Interviewer: The target is ribonuclease P protein component from the Parcubacteria group, or possibly one domain of it: MALPKSERLRKKRDIENVFRRSLRYESALFSARVHKKETLPGRALVSVPKRVSKRAVDRNQLRRLVVERLRQGLDIGAYPADFVIIMKPEALKSAKPALLAEISKFQKTLFP

The starting nanobody, numbered sequentially along the chain, is: EVQLVESGGGLVQAGGSLRLSCVASGIDVETNALAWYRQPPGNERDWVATIHKGQTLYADSVKGRFTVSRDNAKNTLYLQMNSLEPEDTATYYCWDFFKPIWGQGTLVTVSS

Predicted complex (target, then binder):
């Protein structure tokens, strides 16, 4: 369910590189940044800021849902990119099928 | 112009073997991150294997049965498929993560 350690994007410099040089995708429910690279493994960070919910339980539940959907449509470690997904407050106000459909739309852009 | 042309598919009995080929032009199979994907009838595309330089990664469902390799002189990627199962029935595609264009694919049908 959680990402393997090797597929977690953690280092500040690497996260900064994603924001500096990335393909951008915007939705009402989240934003996504994709920094293509020529190395493996691919890595991801799903960020759920406190402005989405003050309750850590809610943020962790949302993070897990998004990670699981990403993994269903994308083998993250096998895709040579670093991904940053930032959730918006609207994600908790939306029905789960709508959120999952928006994540699927994003994933389709990775395979044009 | 980039082209990836898959071949080698066909009808085979369960337990059999096939070798698929992907002849590339406009990209370099030695240096690029390349993958095999497959699309079972009526289903979404699934990742099969990725090769990048000295690294190979396999989906759990094919690990130990399938081997990805390349011939740099022919600029060709191969997928050796052994111990085929009916669940391996799909159209197989090769994919370059840097120049993302899909070809026609090659159909593999595994009968029981």
């Amino acid at each position: 369910m959680a990402l393997p350690k090797s597929e977690r994007l953690r280092k500040k410099r690497d996260i900064e590189n994603v924001f500096r040089r990335s393909l951008r995708y915007e939705s009402a429910l989240f934003s996504a940044r994709v920094h293509k690279k020529e190395t493996l493994p691919g890595r991801a960070l799903v960020s759920v800021p406190k402005r989405v919910s003050k309750r850590a339980v809610d943020r962790n539940q949302l993070r897990r849902l998004v990670v699981e959907r990403l993994r269903q449509g994308l083998d993250i470690g096998a895709y040579p990119a670093d991904f940053v997904i930032i959730m918006k407050p609207e994600a908790l106000k939306s029905a789960k099928p709508a959120l999952l459909a928006e994540i699927s739309k994003f994933q389709k852009t990775l395979f044009p | 112009e980039v082209q990836l042309v898959e071949s080698g598919g066909g009808l085979v009995q369960a337990g059999g073997s096939l070798r698929l080929s992907c002849v590339a032009s406009g990209i370099d199979v030695e240096t690029n991150a390349l993958a095999w994907y497959r699309q079972p009838p009526g289903n979404e595309r699934d990742w099969v294997a990725t090769i990048h330089k000295g690294q190979t990664l396999y989906a759990d469902s094919v690990k130990g049965r399938f081997t990805v390799s390349r011939d740099n002189a022919k600029n060709t990627l191969y997928l050796q498929m052994n111990s085929l199962e009916p669940e391996d029935t799909a159209t197989y595609y090769c994919w370059d993560f840097f120049k993302p264009i899909w070809g026609q694919g090659t159909l593999v049908t595994v009968s029981s």

Designer: All the structures and binding outcomes here are computed estimates, and none has been measured.

Interviewer: The first round puts tyrosine in place of Phe98, in the binder's CDR3. What happens?

Designer: Predicted affinity decreases sharply. Phe98 has no stable contact with the target, yet with tyrosine the complex cannot be modelled reliably. The swap adds only a hydroxyl, and the contacts don't explain its cost.

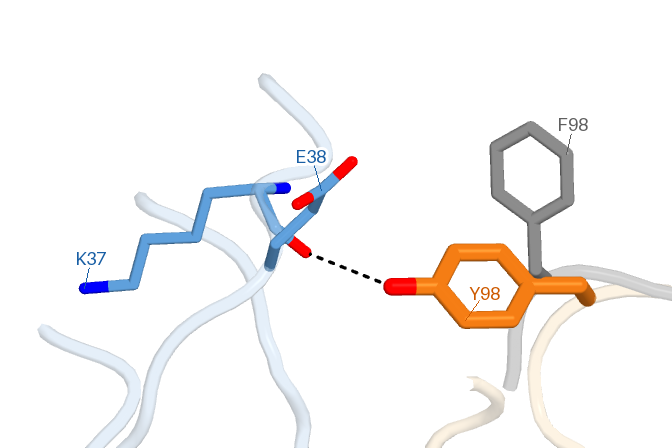
Tyrosine in place of Phe98 near target Lys37 and Glu38, with the old side chain gray, the new one orange and target residues blue. The close-ups each come from a single predicted structure, whose polar contacts are dashed; the text counts only contacts that most of the models share.

Interviewer: What about threonine in place of Ala33, in CDR1?

Designer: That is predicted to be damaging. Ala33 rests against target Pro80, and the variant has no dependable binding position. Threonine's branched side chain may crowd a spot that suits a methyl group.

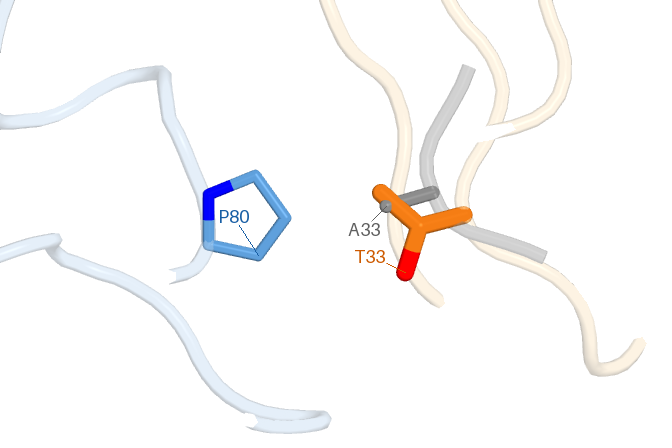
Threonine in place of Ala33, with target Pro80.

Interviewer: And isoleucine in place of Phe97, in CDR3?

Designer: Predicted affinity decreases steeply. Phe97 lies against target Tyr79 and Pro80, and with isoleucine no clear arrangement emerges. Both side chains are hydrophobic, so the flat aromatic face probably matters, as it often does beside tyrosine and proline rings.

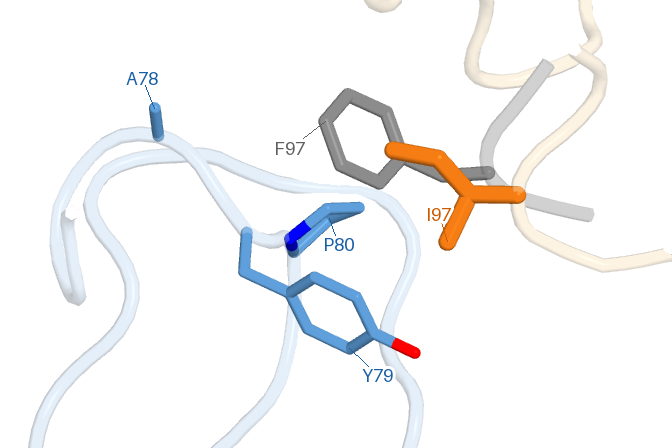
Isoleucine in place of Phe97, with target Ala78, Tyr79 and Pro80.

Interviewer: How does aspartate in place of Leu57, in CDR2, fare?

Designer: It is predicted to be very damaging. Leu57 covers target Leu40 and Ala78, while the variant's placement is uncertain. A carboxylate there would probably shed water without finding a charged partner.

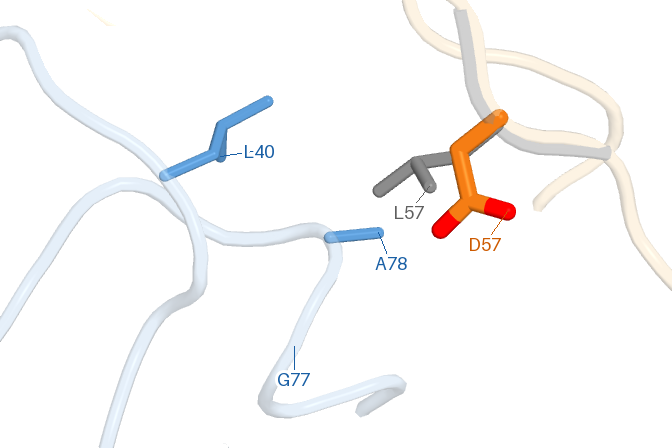
Aspartate in place of Leu57, overlaid on the parent's pose, with target Leu40, Gly77 and Ala78.

Interviewer: Next is tryptophan in place of Pro100, in CDR3.

Designer: Predicted affinity decreases. Pro100 touches Pro112 at the end of the target chain, and the tryptophan variant finds no convincing fit. Proline restricts the backbone, so it may be holding the loop in shape.

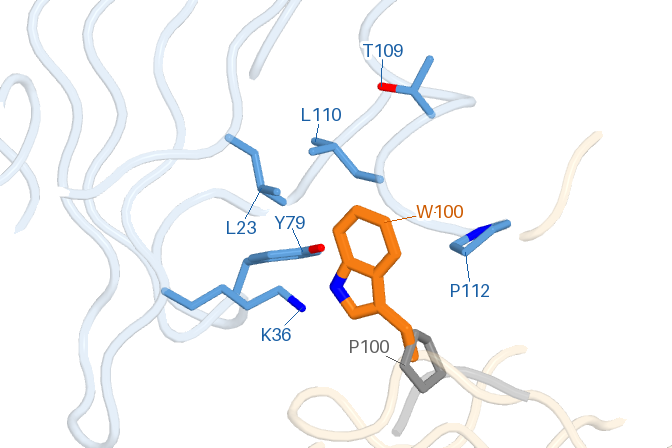
Tryptophan in place of Pro100, with target residues including Tyr79, Leu110 and Pro112.

Interviewer: Suppose arginine goes in place of Lys53, in CDR2, and tyrosine in place of Pro100.

Designer: The pair is predicted to be damaging. Lys53 has no lasting contact, Pro100 meets target Pro112, and the variant's interface is unresolved. Losing proline is a plausible cause, but this round cannot separate the swaps.

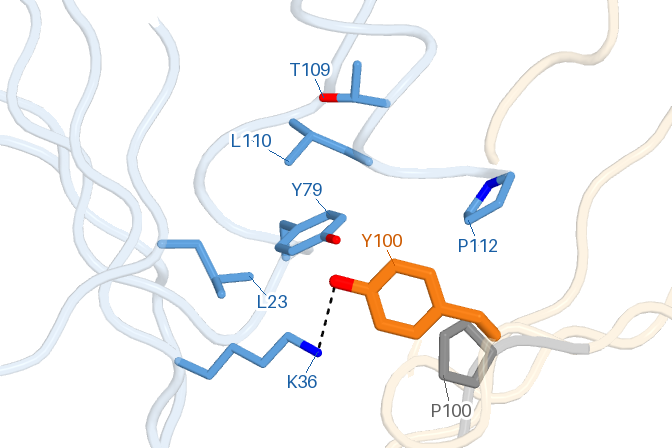
Tyrosine in place of Pro100, with target residues including Tyr79, Leu110 and Pro112.

Interviewer: What does alanine in place of Thr50, in CDR2, do?

Designer: It brings a large decrease in predicted affinity. Thr50 hydrogen bonds to the backbone of target Ala78, and with alanine the binder has no well-defined position. Alanine lacks the hydroxyl, which suggests that this bond is an anchor.

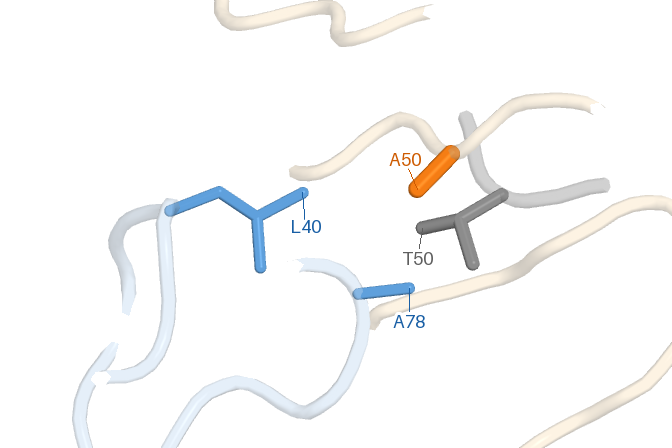
Alanine in place of Thr50, with target Leu40 and Ala78.

Interviewer: How about arginine in place of Lys53 with tryptophan in place of Phe98?

Designer: Together they are predicted to be tolerated, with little change. Neither original residue holds a contact, whereas Arg53 forms a salt bridge with target Glu38 and Trp98 touches target Lys37 and Pro80. Added contacts need not bring a net gain, and the parent sequence stays. Tryptophan's acceptance also argues against bulk as tyrosine's problem at 98.

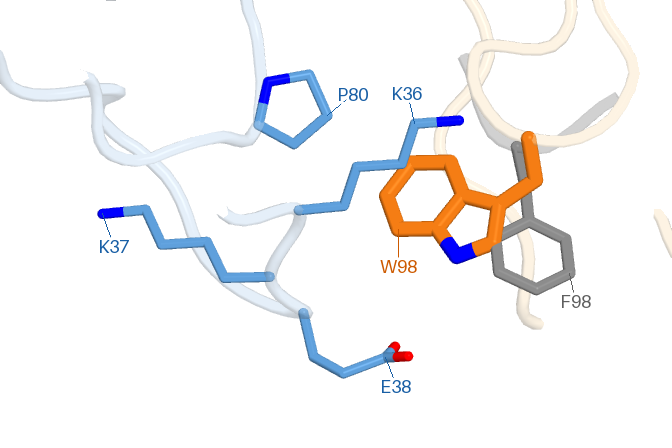
Tryptophan in place of Phe98, with target Lys36, Lys37, Glu38 and Pro80.

Interviewer: Now valine in place of His52, in CDR2?

Designer: Predicted affinity increases greatly, and this becomes the parent sequence. His52 lies against target Glu38, Thr39 and Leu40 and hydrogen bonds to the Glu38 backbone. Valine gives up that bond, keeps the packing and also reaches target Pro80. Elsewhere, binder Thr50 now touches target Leu40, and binder Lys53 and Phe98 meet target Glu38. A compact nonpolar side chain seems to let the surfaces settle closer together.

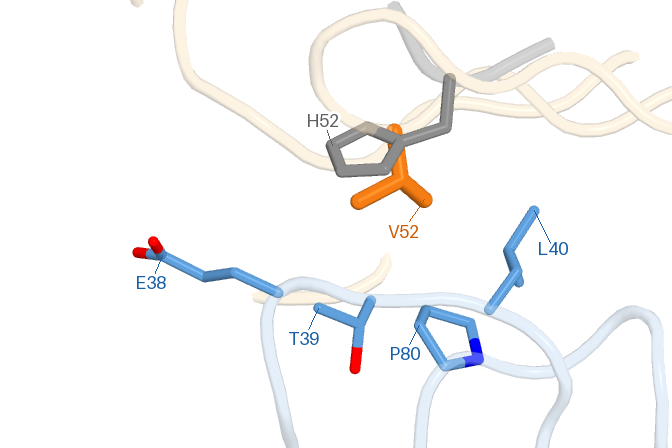
Valine in place of His52, with target Glu38, Thr39, Leu40 and Pro80.

Interviewer: On that parent, what does arginine in place of Lys53 do alone?

Designer: Predicted affinity is essentially unchanged, so lysine stays. In this parent, Lys53 already leans on target Glu38 and forms a salt bridge with it. Arginine does the same, so either positive charge appears to serve.

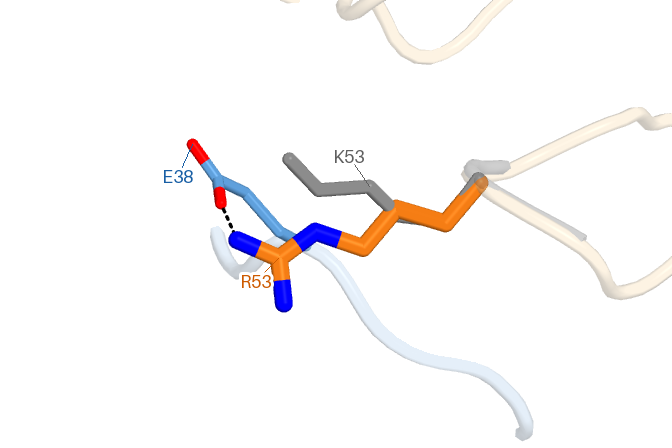
Arginine in place of Lys53, with target Glu38.

Interviewer: And arginine in place of Lys53 plus leucine in place of Gln55, also in CDR2?

Designer: The combination is predicted to be severely damaging, and no reliable complex emerges. In the parent, Gln55 touches target Leu40 and hydrogen bonds to its backbone, which leucine's side chain cannot do. Since arginine alone is tolerated, the loss of glutamine is the likely cause.

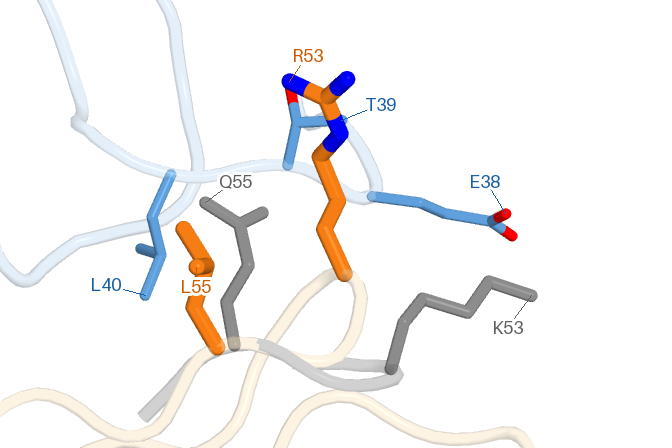
Arginine and leucine in place of Lys53 and Gln55, overlaid on the parent's pose, with target Glu38, Thr39 and Leu40.

Interviewer: What comes of tyrosine in place of Leu57?

Designer: A steep decrease in predicted affinity. Leu57 sits against target Ala78 in this parent, and the tyrosine variant cannot be placed with confidence. Taken with aspartate, this suggests a site suited to a medium-sized, nonpolar side chain.

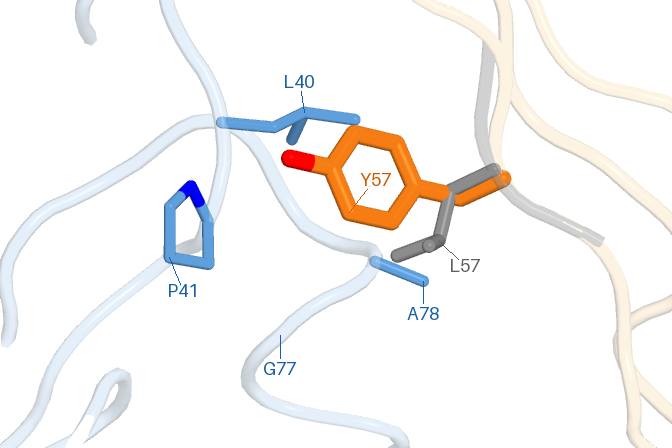
Tyrosine in place of Leu57, with target Leu40, Pro41, Gly77 and Ala78.

Interviewer: How do arginine in place of Lys53 and tryptophan in place of Phe98 fare alongside Val52?

Designer: They are again predicted to be tolerated, without a gain, and are not kept. Arginine preserves the salt bridge to target Glu38. Phe98 now lies along target Lys36, Lys37 and Glu38, and tryptophan covers the same stretch.

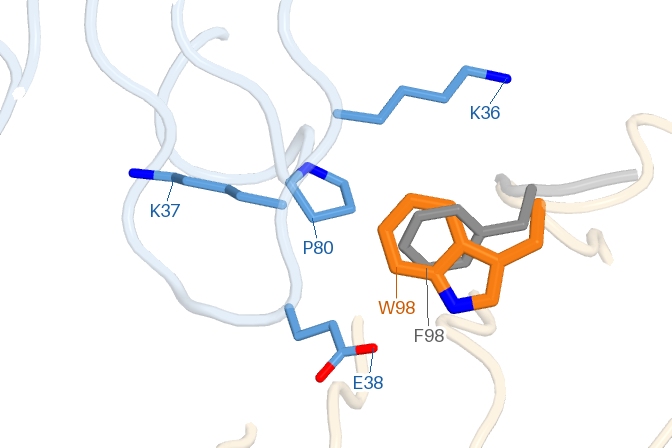
Tryptophan in place of Phe98, with target Lys36, Lys37, Glu38 and Pro80.

Interviewer: And tryptophan in place of Phe98 by itself?

Designer: Predicted affinity holds about level, so phenylalanine remains. Tryptophan keeps the contacts with target Lys36 and Glu38, though not Lys37. Either ring can presumably rest on the carbon portions of those charged residues.

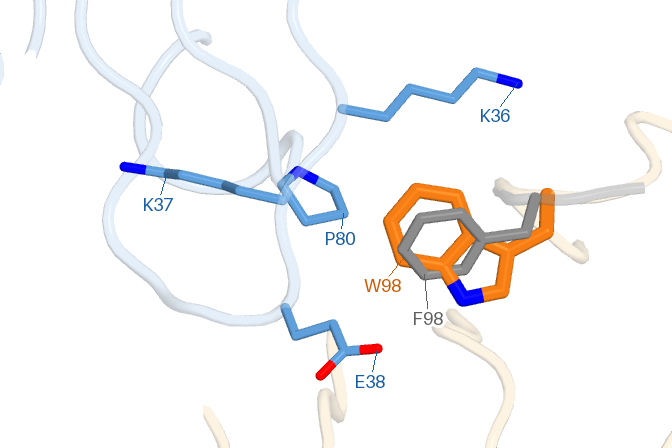
Tryptophan in place of Phe98, with target Lys36, Lys37, Glu38 and Pro80.

Interviewer: What about glycine in place of Asn32, in CDR1, with arginine in place of Lys53?

Designer: The pair is predicted to be advantageous, and both swaps enter the parent sequence. Neither asparagine nor glycine at 32 holds a target contact, and arginine keeps the salt bridge to target Glu38. Elsewhere, binder Leu57 regains target Leu40, and framework Trp102 gains a hydrogen bond to the backbone of target Pro112. Arginine alone makes little difference, so glycine may help indirectly by letting the loop adjust, but it is never tried without arginine.

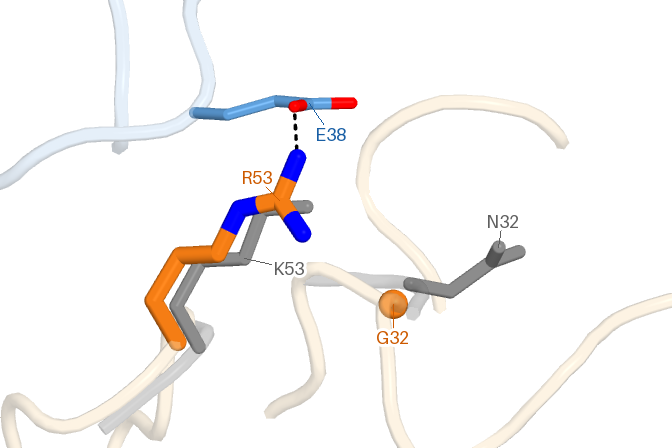
Glycine and arginine in place of Asn32 and Lys53, with target Glu38.

Interviewer: From there, isoleucine in place of Pro100?

Designer: Predicted affinity decreases. Isoleucine still touches target Pro112, but binder Val52 loses target Thr39 and binder Leu57 loses target Leu40. Those distant losses suggest that proline helps position the whole binder, consistent with the tryptophan and tyrosine results.

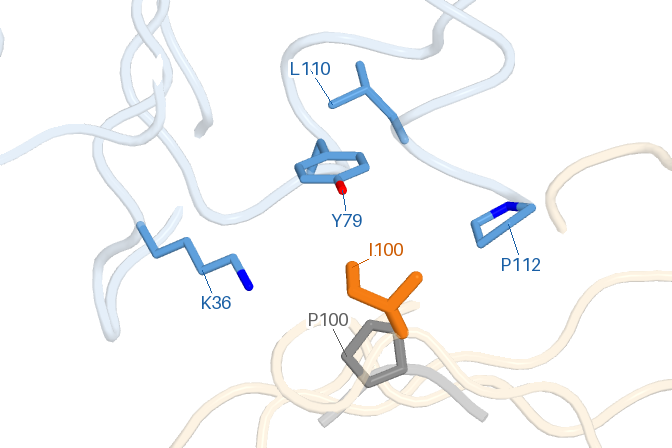
Isoleucine in place of Pro100, with target Lys36, Tyr79, Leu110 and Pro112.

Interviewer: How does phenylalanine in place of Val52 do?

Designer: It is predicted to be highly damaging. Valine nestles among target Glu38, Thr39, Leu40 and Pro80, whereas phenylalanine leaves the binding position in doubt. The ring is probably too large, which would also fit histidine faring worse than valine.

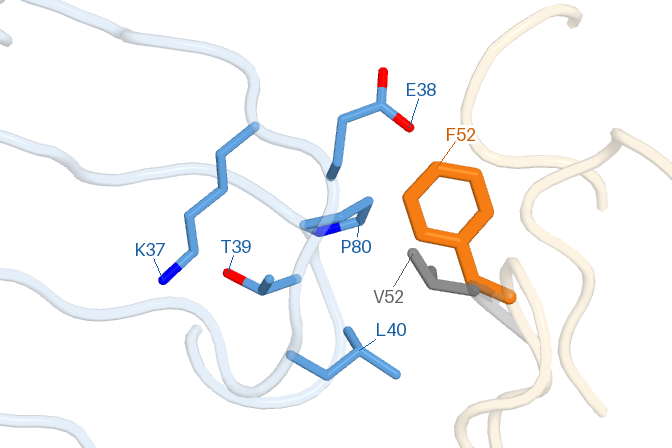
Phenylalanine in place of Val52, with target Lys37, Glu38, Thr39, Leu40 and Pro80.

Interviewer: And alanine in place of Val52?

Designer: Predicted affinity decreases, though less than with phenylalanine. Alanine keeps target Leu40 but no longer reaches Glu38, Thr39 or Pro80. It seems to underfill the space, so valine stays.

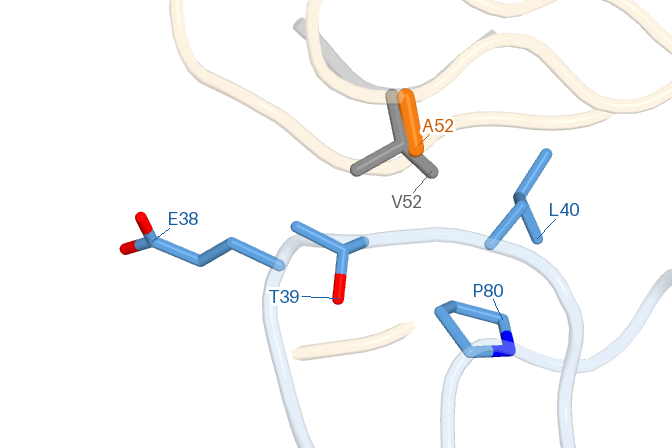
Alanine in place of Val52, with target Glu38, Thr39, Leu40 and Pro80.

Interviewer: Which design comes out best overall?

Designer: The one carrying Gly32, Val52 and Arg53, with a confidently modelled interface and predicted affinity far above the start: EVQLVESGGGLVQAGGSLRLSCVASGIDVETGALAWYRQPPGNERDWVATIVRGQTLYADSVKGRFTVSRDNAKNTLYLQMNSLEPEDTATYYCWDFFKPIWGQGTLVTVSS

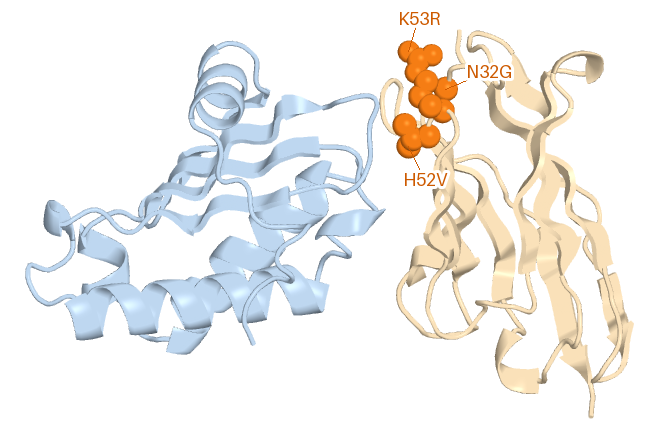
The final complex, with the target pale blue, the binder pale orange and the side chains changed from the start as orange spheres.

Interviewer: What does this target want from a binder?

Designer: Against the target's Lys36 to Leu40 stretch, the predictions favor a compact, branched nonpolar valine at binder position 52, lysine or arginine at 53 facing Glu38, and phenylalanine or tryptophan at 98. They also favor Thr50 and Gln55, which hydrogen bond to the backbones of target Ala78 and Leu40, and nonpolar Leu57 beside them.

Against target Tyr79 and Pro80, they favor aromatic Phe97 and a small residue at 33. At the target's tail, Phe111 and Pro112, they favor keeping binder Pro100. Binder Tyr37, Trp95 and Trp102 also meet that tail, and Trp47 meets target Asp75 and Ala78, though none of these is varied. Gly32 is favored in company with Arg53.

The predictions argue against rings or alanine at 52, aspartate or tyrosine at 57, tyrosine at 98, and giving up the polar groups at 50 and 55, the ring at 97 or the proline at 100. Overall, they favor a close fit over extra bulk.